# An antibody Fv against an arginine-bearing helix of a DUF721 protein

An arginine projects from a helix of the target, a DUF721 domain-containing protein from a Planctomycetota bacterium, and meets two heavy-chain loops of the starting antibody Fv. Nobody has measured binding here: every structure and outcome comes from a model that predicts structures.

Target: MAEHRKRSPHDADSIGDILDSWLAKVERETMGPTQRVAAAWQGVIRENERFKKTRVAAFRSGVAVIEVASPPLCAELAQFQRTRLLERLKEFMEGDPVVRDLRFRLGAF

Starting Fv: VH: EVQLVESGGGLVQPGGSLRLSCAASGFTIDLYTMSWVRQAPGKGPEWVANIDSIFDSIHYVDSVKGRFTISRDNAKNSLYLQMNSLRAEDTAVYYCARIRAKRRTLKYWGQGTLVTVSS VL: DIQMTQSPSSLSASVGDRVTVTCRASEFISYNLNWYQQKPGKAPKVLIYATSNLQSGVPSRFSGSGSGTDFTLTISSLQPEDFATYYCQQYSYSSSTFGQGTKLEIK

That arginine is Arg84, with Arg88 one turn along. The prefixes H: and L: mark the binder's heavy and light chains, numbered sequentially; unprefixed residues belong to the target. Each mutant is made from, and compared with, the incumbent, the best design so far.

## The Arg84 helix and its surroundings

The first mutant takes H:Ser53 to Tyr. The serine, in CDR-H2, lies against Arg84 and makes a backbone hydrogen bond with it. The mutant is a far poorer predicted binder, with no reliable docking position. Probably a ring cannot fit where the loop runs so close to the helix.

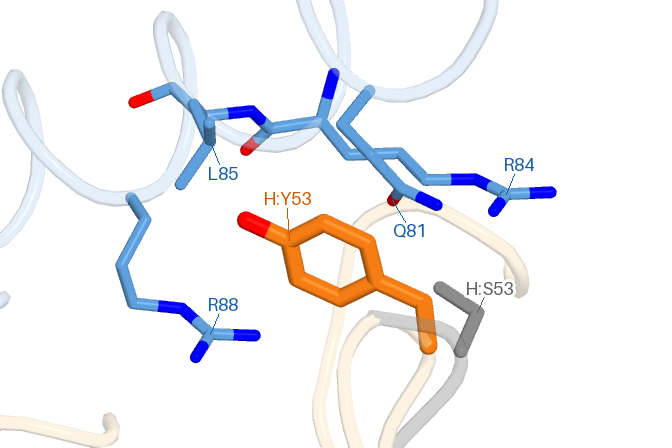
H:Ser53 to Tyr, laid onto the earlier pose near Gln81, Arg84, Leu85 and Arg88, with the old side chain gray, the new one orange and target residues blue. In every panel, a dashed line is a polar contact in that particular model; the text counts only contacts that most of the models share.

Next, H:Asp30 to Glu accompanies L:Tyr93 to Phe. The aspartate forms a salt bridge with Arg84, and the tyrosine rests on Arg46 and Glu47. Together they give a much poorer predicted binder that cannot be placed with confidence. Both changes are conservative, and either the longer acid or the missing hydroxyl could be responsible.

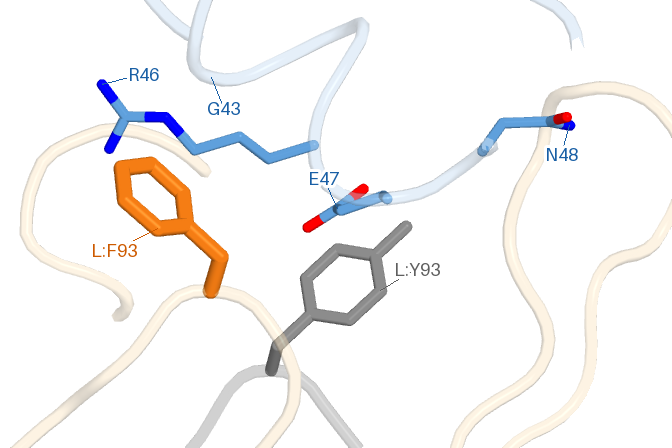
L:Tyr93 to Phe, with Gly43, Arg46, Glu47 and Asn48.

H:Ala101 to Pro comes with L:Ala50 to Arg. H:Ala101 touches Glu91 and Phe92 and hydrogen-bonds to Glu91 through its backbone, while L:Ala50 has no lasting contact. This too is a far poorer predicted binder, without a dependable pose. Proline lacks an amide hydrogen and could disrupt that bond, though the added arginine may contribute.

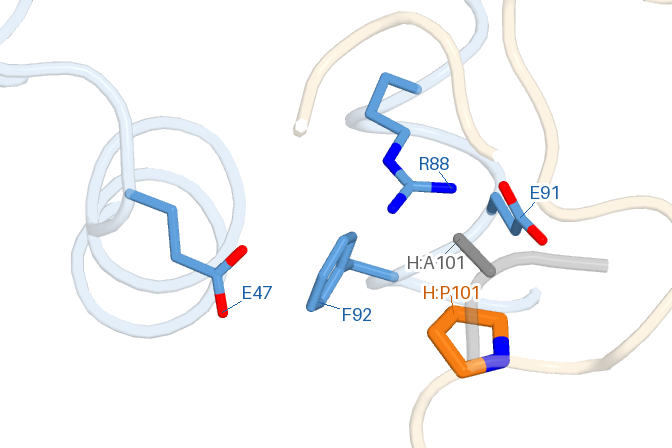
H:Ala101 to Pro, with Glu47, Arg88, Glu91 and Phe92.

H:Ile54 to Val is paired with L:Tyr91 to His. The isoleucine nestles among Phe51, Arg84, Leu85 and Arg88; the tyrosine makes no consistent contact. The result is a much poorer predicted binder whose placement is uncertain. Valine may underfill the pocket, but its effect cannot be separated from the histidine's.

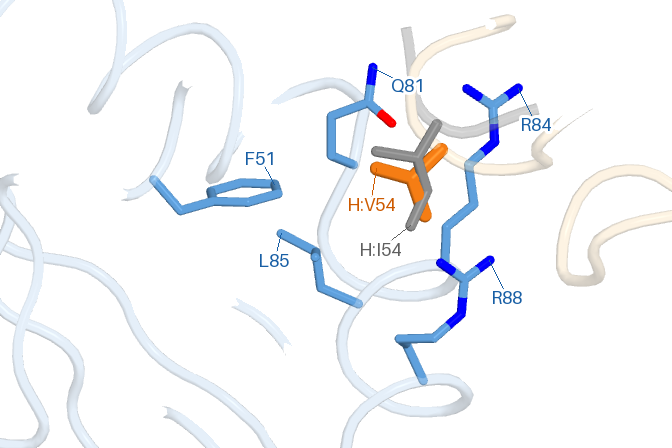
H:Ile54 to Val, laid onto the earlier pose near Phe51, Gln81, Arg84, Leu85 and Arg88.

L:Ser30 to Asp changes a CDR-L1 residue with no regular hold on the target. The mutant is a far poorer predicted binder and finds no convincing pose. The contacts do not explain why.

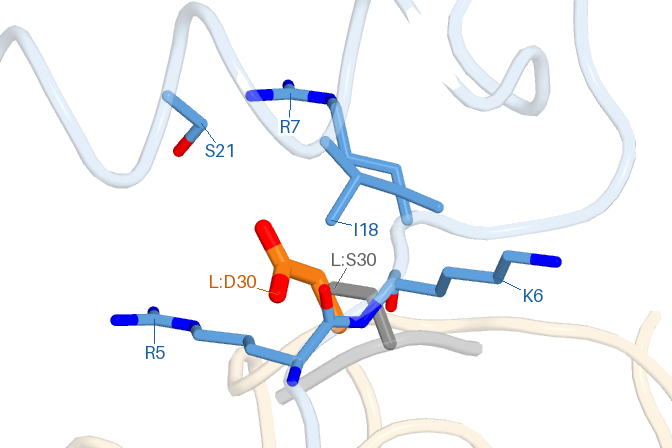
L:Ser30 to Asp, laid onto the earlier pose near Arg5, Lys6, Arg7, Ile18 and Ser21.

H:Asp52 to Asn alters the salt-bridge partner of Arg88. A much poorer predicted binder results, with no trustworthy complex. Asparagine keeps the size and drops the charge, so the charge is probably what counts.

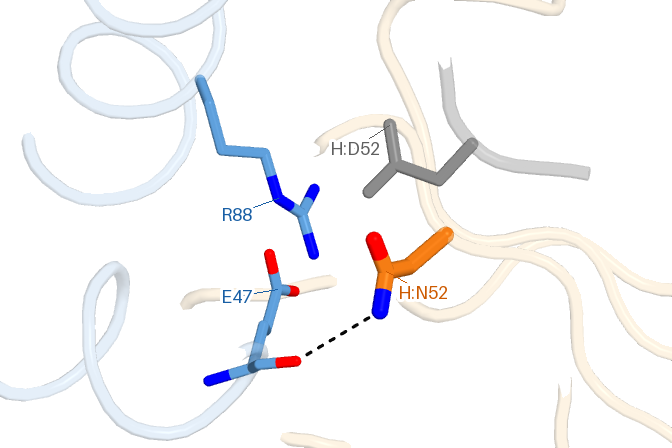
H:Asp52 to Asn, with Glu47 and Arg88.

H:Asp30 to Asn makes the same exchange at the salt bridge with Arg84. It is also a far poorer predicted binder that cannot be docked reliably. With the earlier glutamate mutant, this suggests that the starting pose prefers a short acid here. The starting design remains the incumbent.

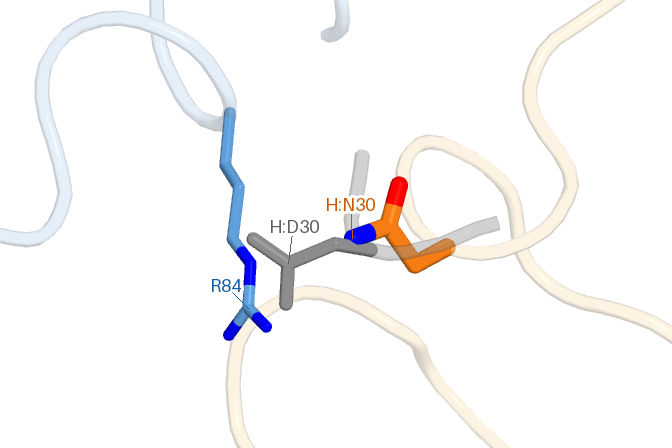
H:Asp30 to Asn, with Arg84.

## Where CDR-H1 and CDR-H2 meet the target

H:Thr33 to Ile is combined with H:Phe55 to Met. The threonine only grazes Arg88, while the phenylalanine covers Asn48, Arg50, Phe51, Glu76 and Gln81. This mutant is a better predicted binder and becomes the incumbent, carrying both substitutions forward. In a shifted pose, H:Ile33 leans on Arg88, H:Met55 lies against Glu47, and H:Lys102 gains a hydrogen bond to the Phe92 backbone, although CDR-H1 loses contacts with Glu87. Isoleucine may suit the aliphatic stem of the arginine, and a flexible methionine may let the loop resettle, but neither can be credited alone.

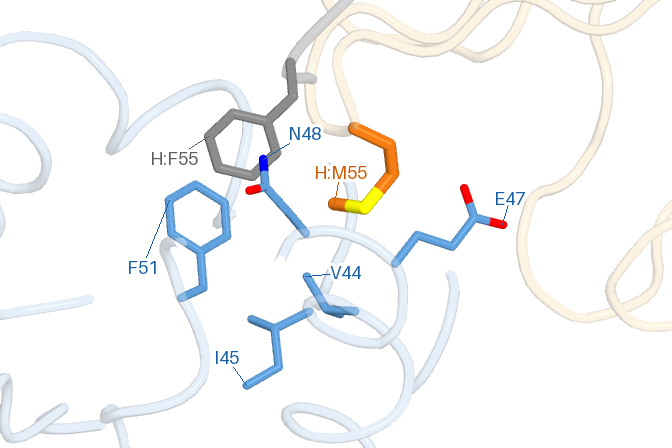
H:Phe55 to Met, with the old binder laid onto the new pose near Val44, Ile45, Glu47, Asn48 and Phe51.

Then H:Ile33 to Tyr is tried with L:Tyr31 to Phe, at residues that rest on Arg88 and Ser21 respectively. The pair makes a poorer predicted binder. The pose moves, both new rings only brush those partners, and H:Met55 leaves Glu47. Tyrosine may be too bulky to sit snugly on Arg88, though the lost light-chain hydroxyl could also matter.

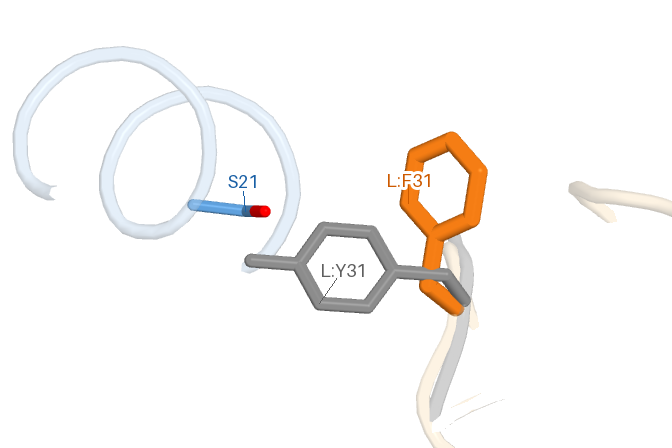
L:Tyr31 to Phe, with the old binder laid onto the new pose near Ser21.

H:Leu31 to Val goes with L:Tyr93 to Glu. The leucine contacts Thr83 and Arg84; the tyrosine lies on Arg46 and Glu47 and makes a backbone hydrogen bond with Asp17. The mutant is a comparable predicted binder and is not kept. Valine touches Arg84 and Glu87, and the glutamate pairs with Arg46 but sits near the like charge of Glu47. Arg84 loses its salt bridge with H:Asp30 and gains a hydrogen bond with H:Ser53, so gains and losses plausibly cancel.

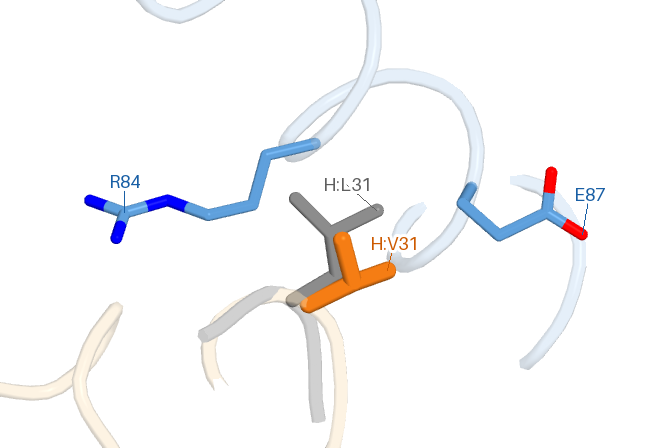
H:Leu31 to Val, with the old binder laid onto the new pose near Arg84 and Glu87.

## The light-chain edge

L:Glu27 to Lys reverses a charge that has no persistent target contact in the incumbent. As a predicted binder the mutant is essentially unchanged, and the incumbent stays. The pose shifts, but lysine finds no partner either, which probably explains the indifference.

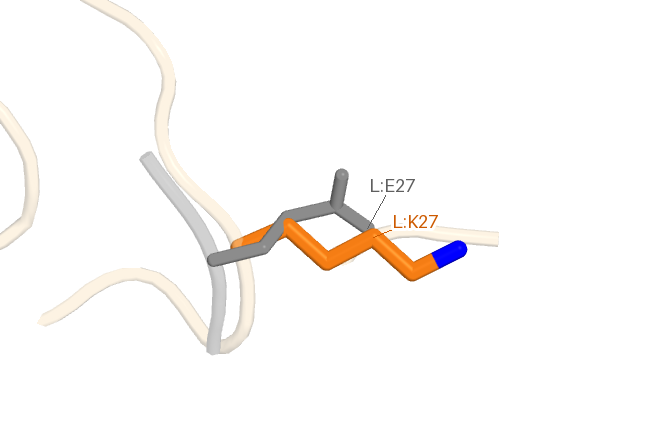
L:Glu27 to Lys, with the old binder laid onto the new pose and no target residue near enough to draw.

L:Ser92 to Tyr enlarges a residue that just reaches Asp17. This is a poorer predicted binder. The ring skims Pro9, His10 and Ala12, and the pose changes: H:Met55 picks up Val44, Ile45 and Asn48, but H:Ile33 comes off Arg88 and L:Tyr93 off Glu47. The extra bulk seems to displace the Fv while gaining little grip of its own.

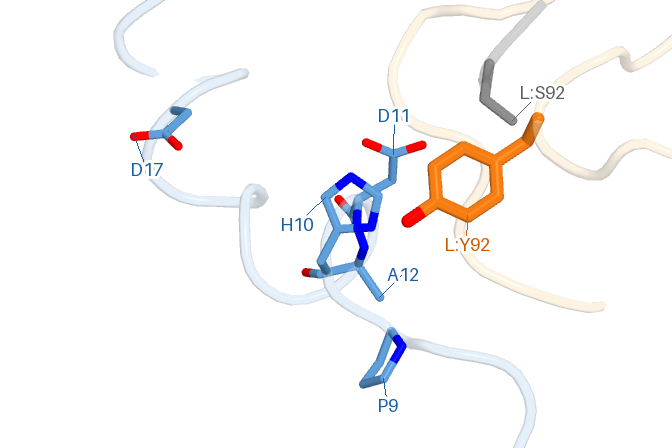
L:Ser92 to Tyr, with Pro9, His10, Asp11, Ala12 and Asp17.

## The tip of CDR-H2

H:Met55 to Gln replaces the side chain lying against Glu47 with a polar one of similar length. The mutant is a far poorer predicted binder. Glutamine keeps that contact and adds hydrogen bonds to the backbone of Gly43 and Val44. These probably fail to repay the cost of stripping water from an amide beside nonpolar Val44, Ile45 and Phe51.

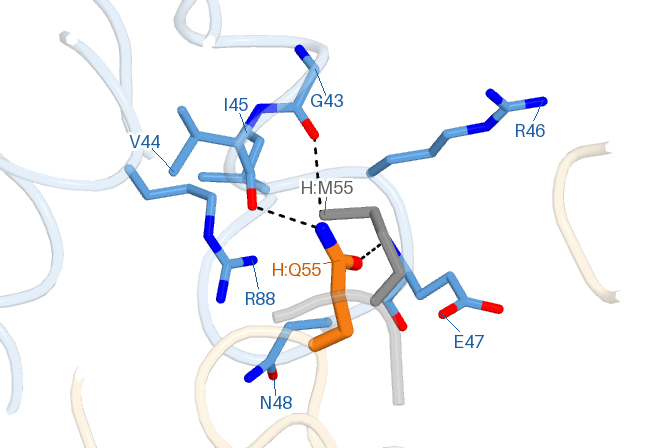
H:Met55 to Gln, with Gly43, Val44, Ile45, Arg46, Glu47, Asn48 and Arg88.

H:Ile54 to Leu moves a branch on the residue that sits among Arg84, Leu85 and Arg88 and makes a backbone hydrogen bond with Asn48. The mutant is a better predicted binder and takes over as incumbent. Leucine keeps the same helical partners. H:Met55 now bonds to Asn48 through its backbone and trades Glu47 for Ile45, H:Asp30 gains a backbone hydrogen bond with Arg84, and the contacts of H:Leu31 with Thr83 and H:Ile33 with Arg88 lapse. Since isoleucine and valine both branch next to the backbone, leucine's more distant branch may seat the loop more comfortably.

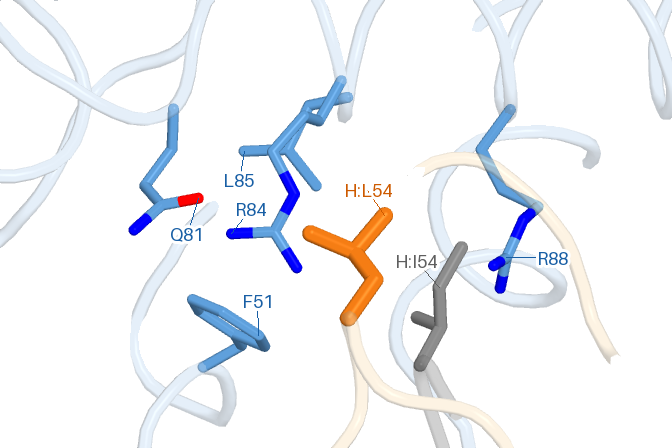
H:Ile54 to Leu, with Phe51, Gln81, Arg84, Leu85 and Arg88.

H:Met55 to Phe arrives with L:Tyr93 to Pro. The methionine now touches Val44, Ile45, Asn48 and Phe51, and the tyrosine Arg46 and Glu47. The outcome is an about equally good predicted binder, so neither is carried forward. Phenylalanine retains Asn48 and Phe51, and proline retains Glu47. As the pose shifts, CDR-H1 regains Thr83 and Glu87 while H:Leu54 leaves Arg84. Position 55 appears to accept either nonpolar side chain, at least in this pairing.

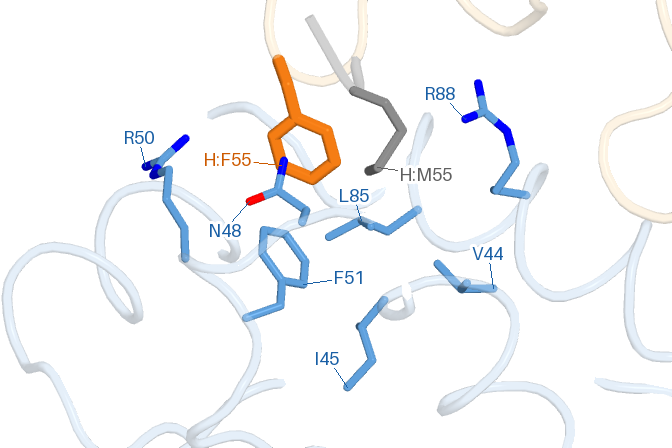
H:Met55 to Phe, with Val44, Ile45, Asn48, Arg50, Phe51, Leu85 and Arg88.

## Along the helix from Thr83 to Glu94

H:Arg100 to Asn changes a CDR-H3 residue that forms a salt bridge with Glu94. The mutant is a better predicted binder and becomes the incumbent. Asparagine makes only glancing contact with Glu91, but in the shifted pose H:Leu31 recovers Thr83 and Glu87, and H:Tyr32 hydrogen-bonds to Glu87. The backbone bonds of H:Asp30 and H:Met55 are lost. Glu94 pairs with H:Lys102 and H:Arg103, so the arginine was probably dispensable, and a smaller residue may let CDR-H1 settle against the helix.

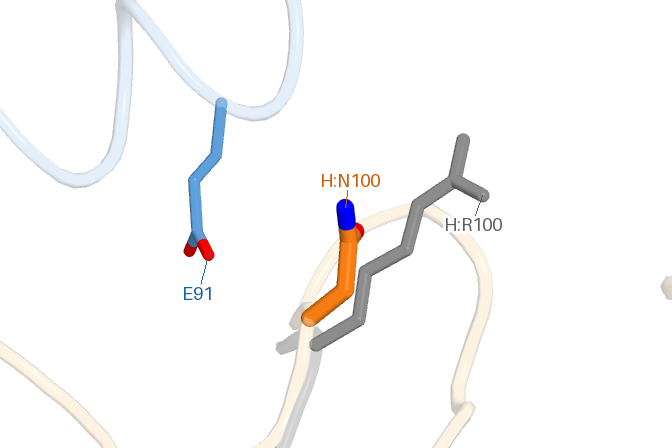
H:Arg100 to Asn, with the old binder laid onto the new pose near Glu91.

H:Leu31 to Ser is joined by H:Ile33 to Asp. The leucine spans Thr83, Arg84 and Glu87, and the isoleucine is back against Arg88. The mutant is a much poorer predicted binder and is set aside. Aspartate does form a salt bridge with Arg88, but serine keeps only Glu87, and the altered pose pulls H:Leu54 off Arg84 and brings H:Arg104 near the like-charged Arg88. The new ion pair apparently cannot replace the lost nonpolar contact, though the substitutions cannot be judged separately.

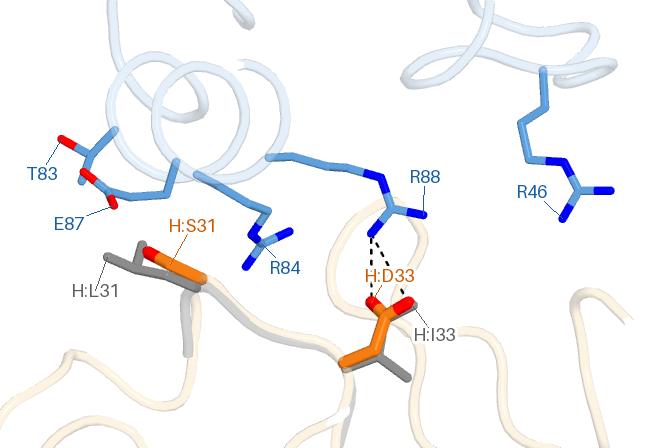
H:Leu31 to Ser and H:Ile33 to Asp, with Arg46, Thr83, Arg84, Glu87 and Arg88.

## The assembled interface

The best design carries H:Thr33 to Ile, H:Ile54 to Leu, H:Phe55 to Met and H:Arg100 to Asn. It is a far better predicted binder than the start, and its interface is modelled with confidence.

Final Fv: VH: EVQLVESGGGLVQPGGSLRLSCAASGFTIDLYIMSWVRQAPGKGPEWVANIDSLMDSIHYVDSVKGRFTISRDNAKNSLYLQMNSLRAEDTAVYYCARINAKRRTLKYWGQGTLVTVSS VL: DIQMTQSPSSLSASVGDRVTVTCRASEFISYNLNWYQQKPGKAPKVLIYATSNLQSGVPSRFSGSGSGTDFTLTISSLQPEDFATYYCQQYSYSSSTFGQGTKLEIK

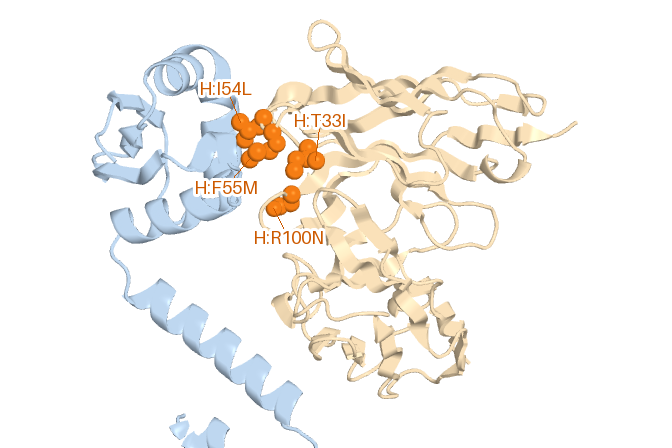
The whole final complex, with the target pale blue, the binder pale orange and the side chains that differ from the start as orange spheres.

The predictions favor meeting Arg84 and Arg88 with both charge and nonpolar surface: aspartates at H:30 and H:52, leucine at H:54 reaching Leu85, and aliphatic side chains at H:31 and H:33. They favor a small residue at H:53 and a nonpolar one at H:55, beside Asn48 and Phe51. Farther along the helix, the preferred design holds Glu87 with H:Tyr32, Glu91 and Phe92 with H:Ala101, and Glu94 with H:Lys102 and H:Arg103, leaving H:100 smaller and neutral.

They disfavor neutralizing either aspartate, a large ring at H:53 or L:92, glutamine at H:55 and aspartate at L:30. On the weaker evidence of paired substitutions, they also disfavor proline at H:101, valine at H:54, tyrosine at H:33 and polar residues at H:31 and H:33. On this surface, an extra hydrogen bond or salt bridge is not predicted to make up for lost nonpolar fit.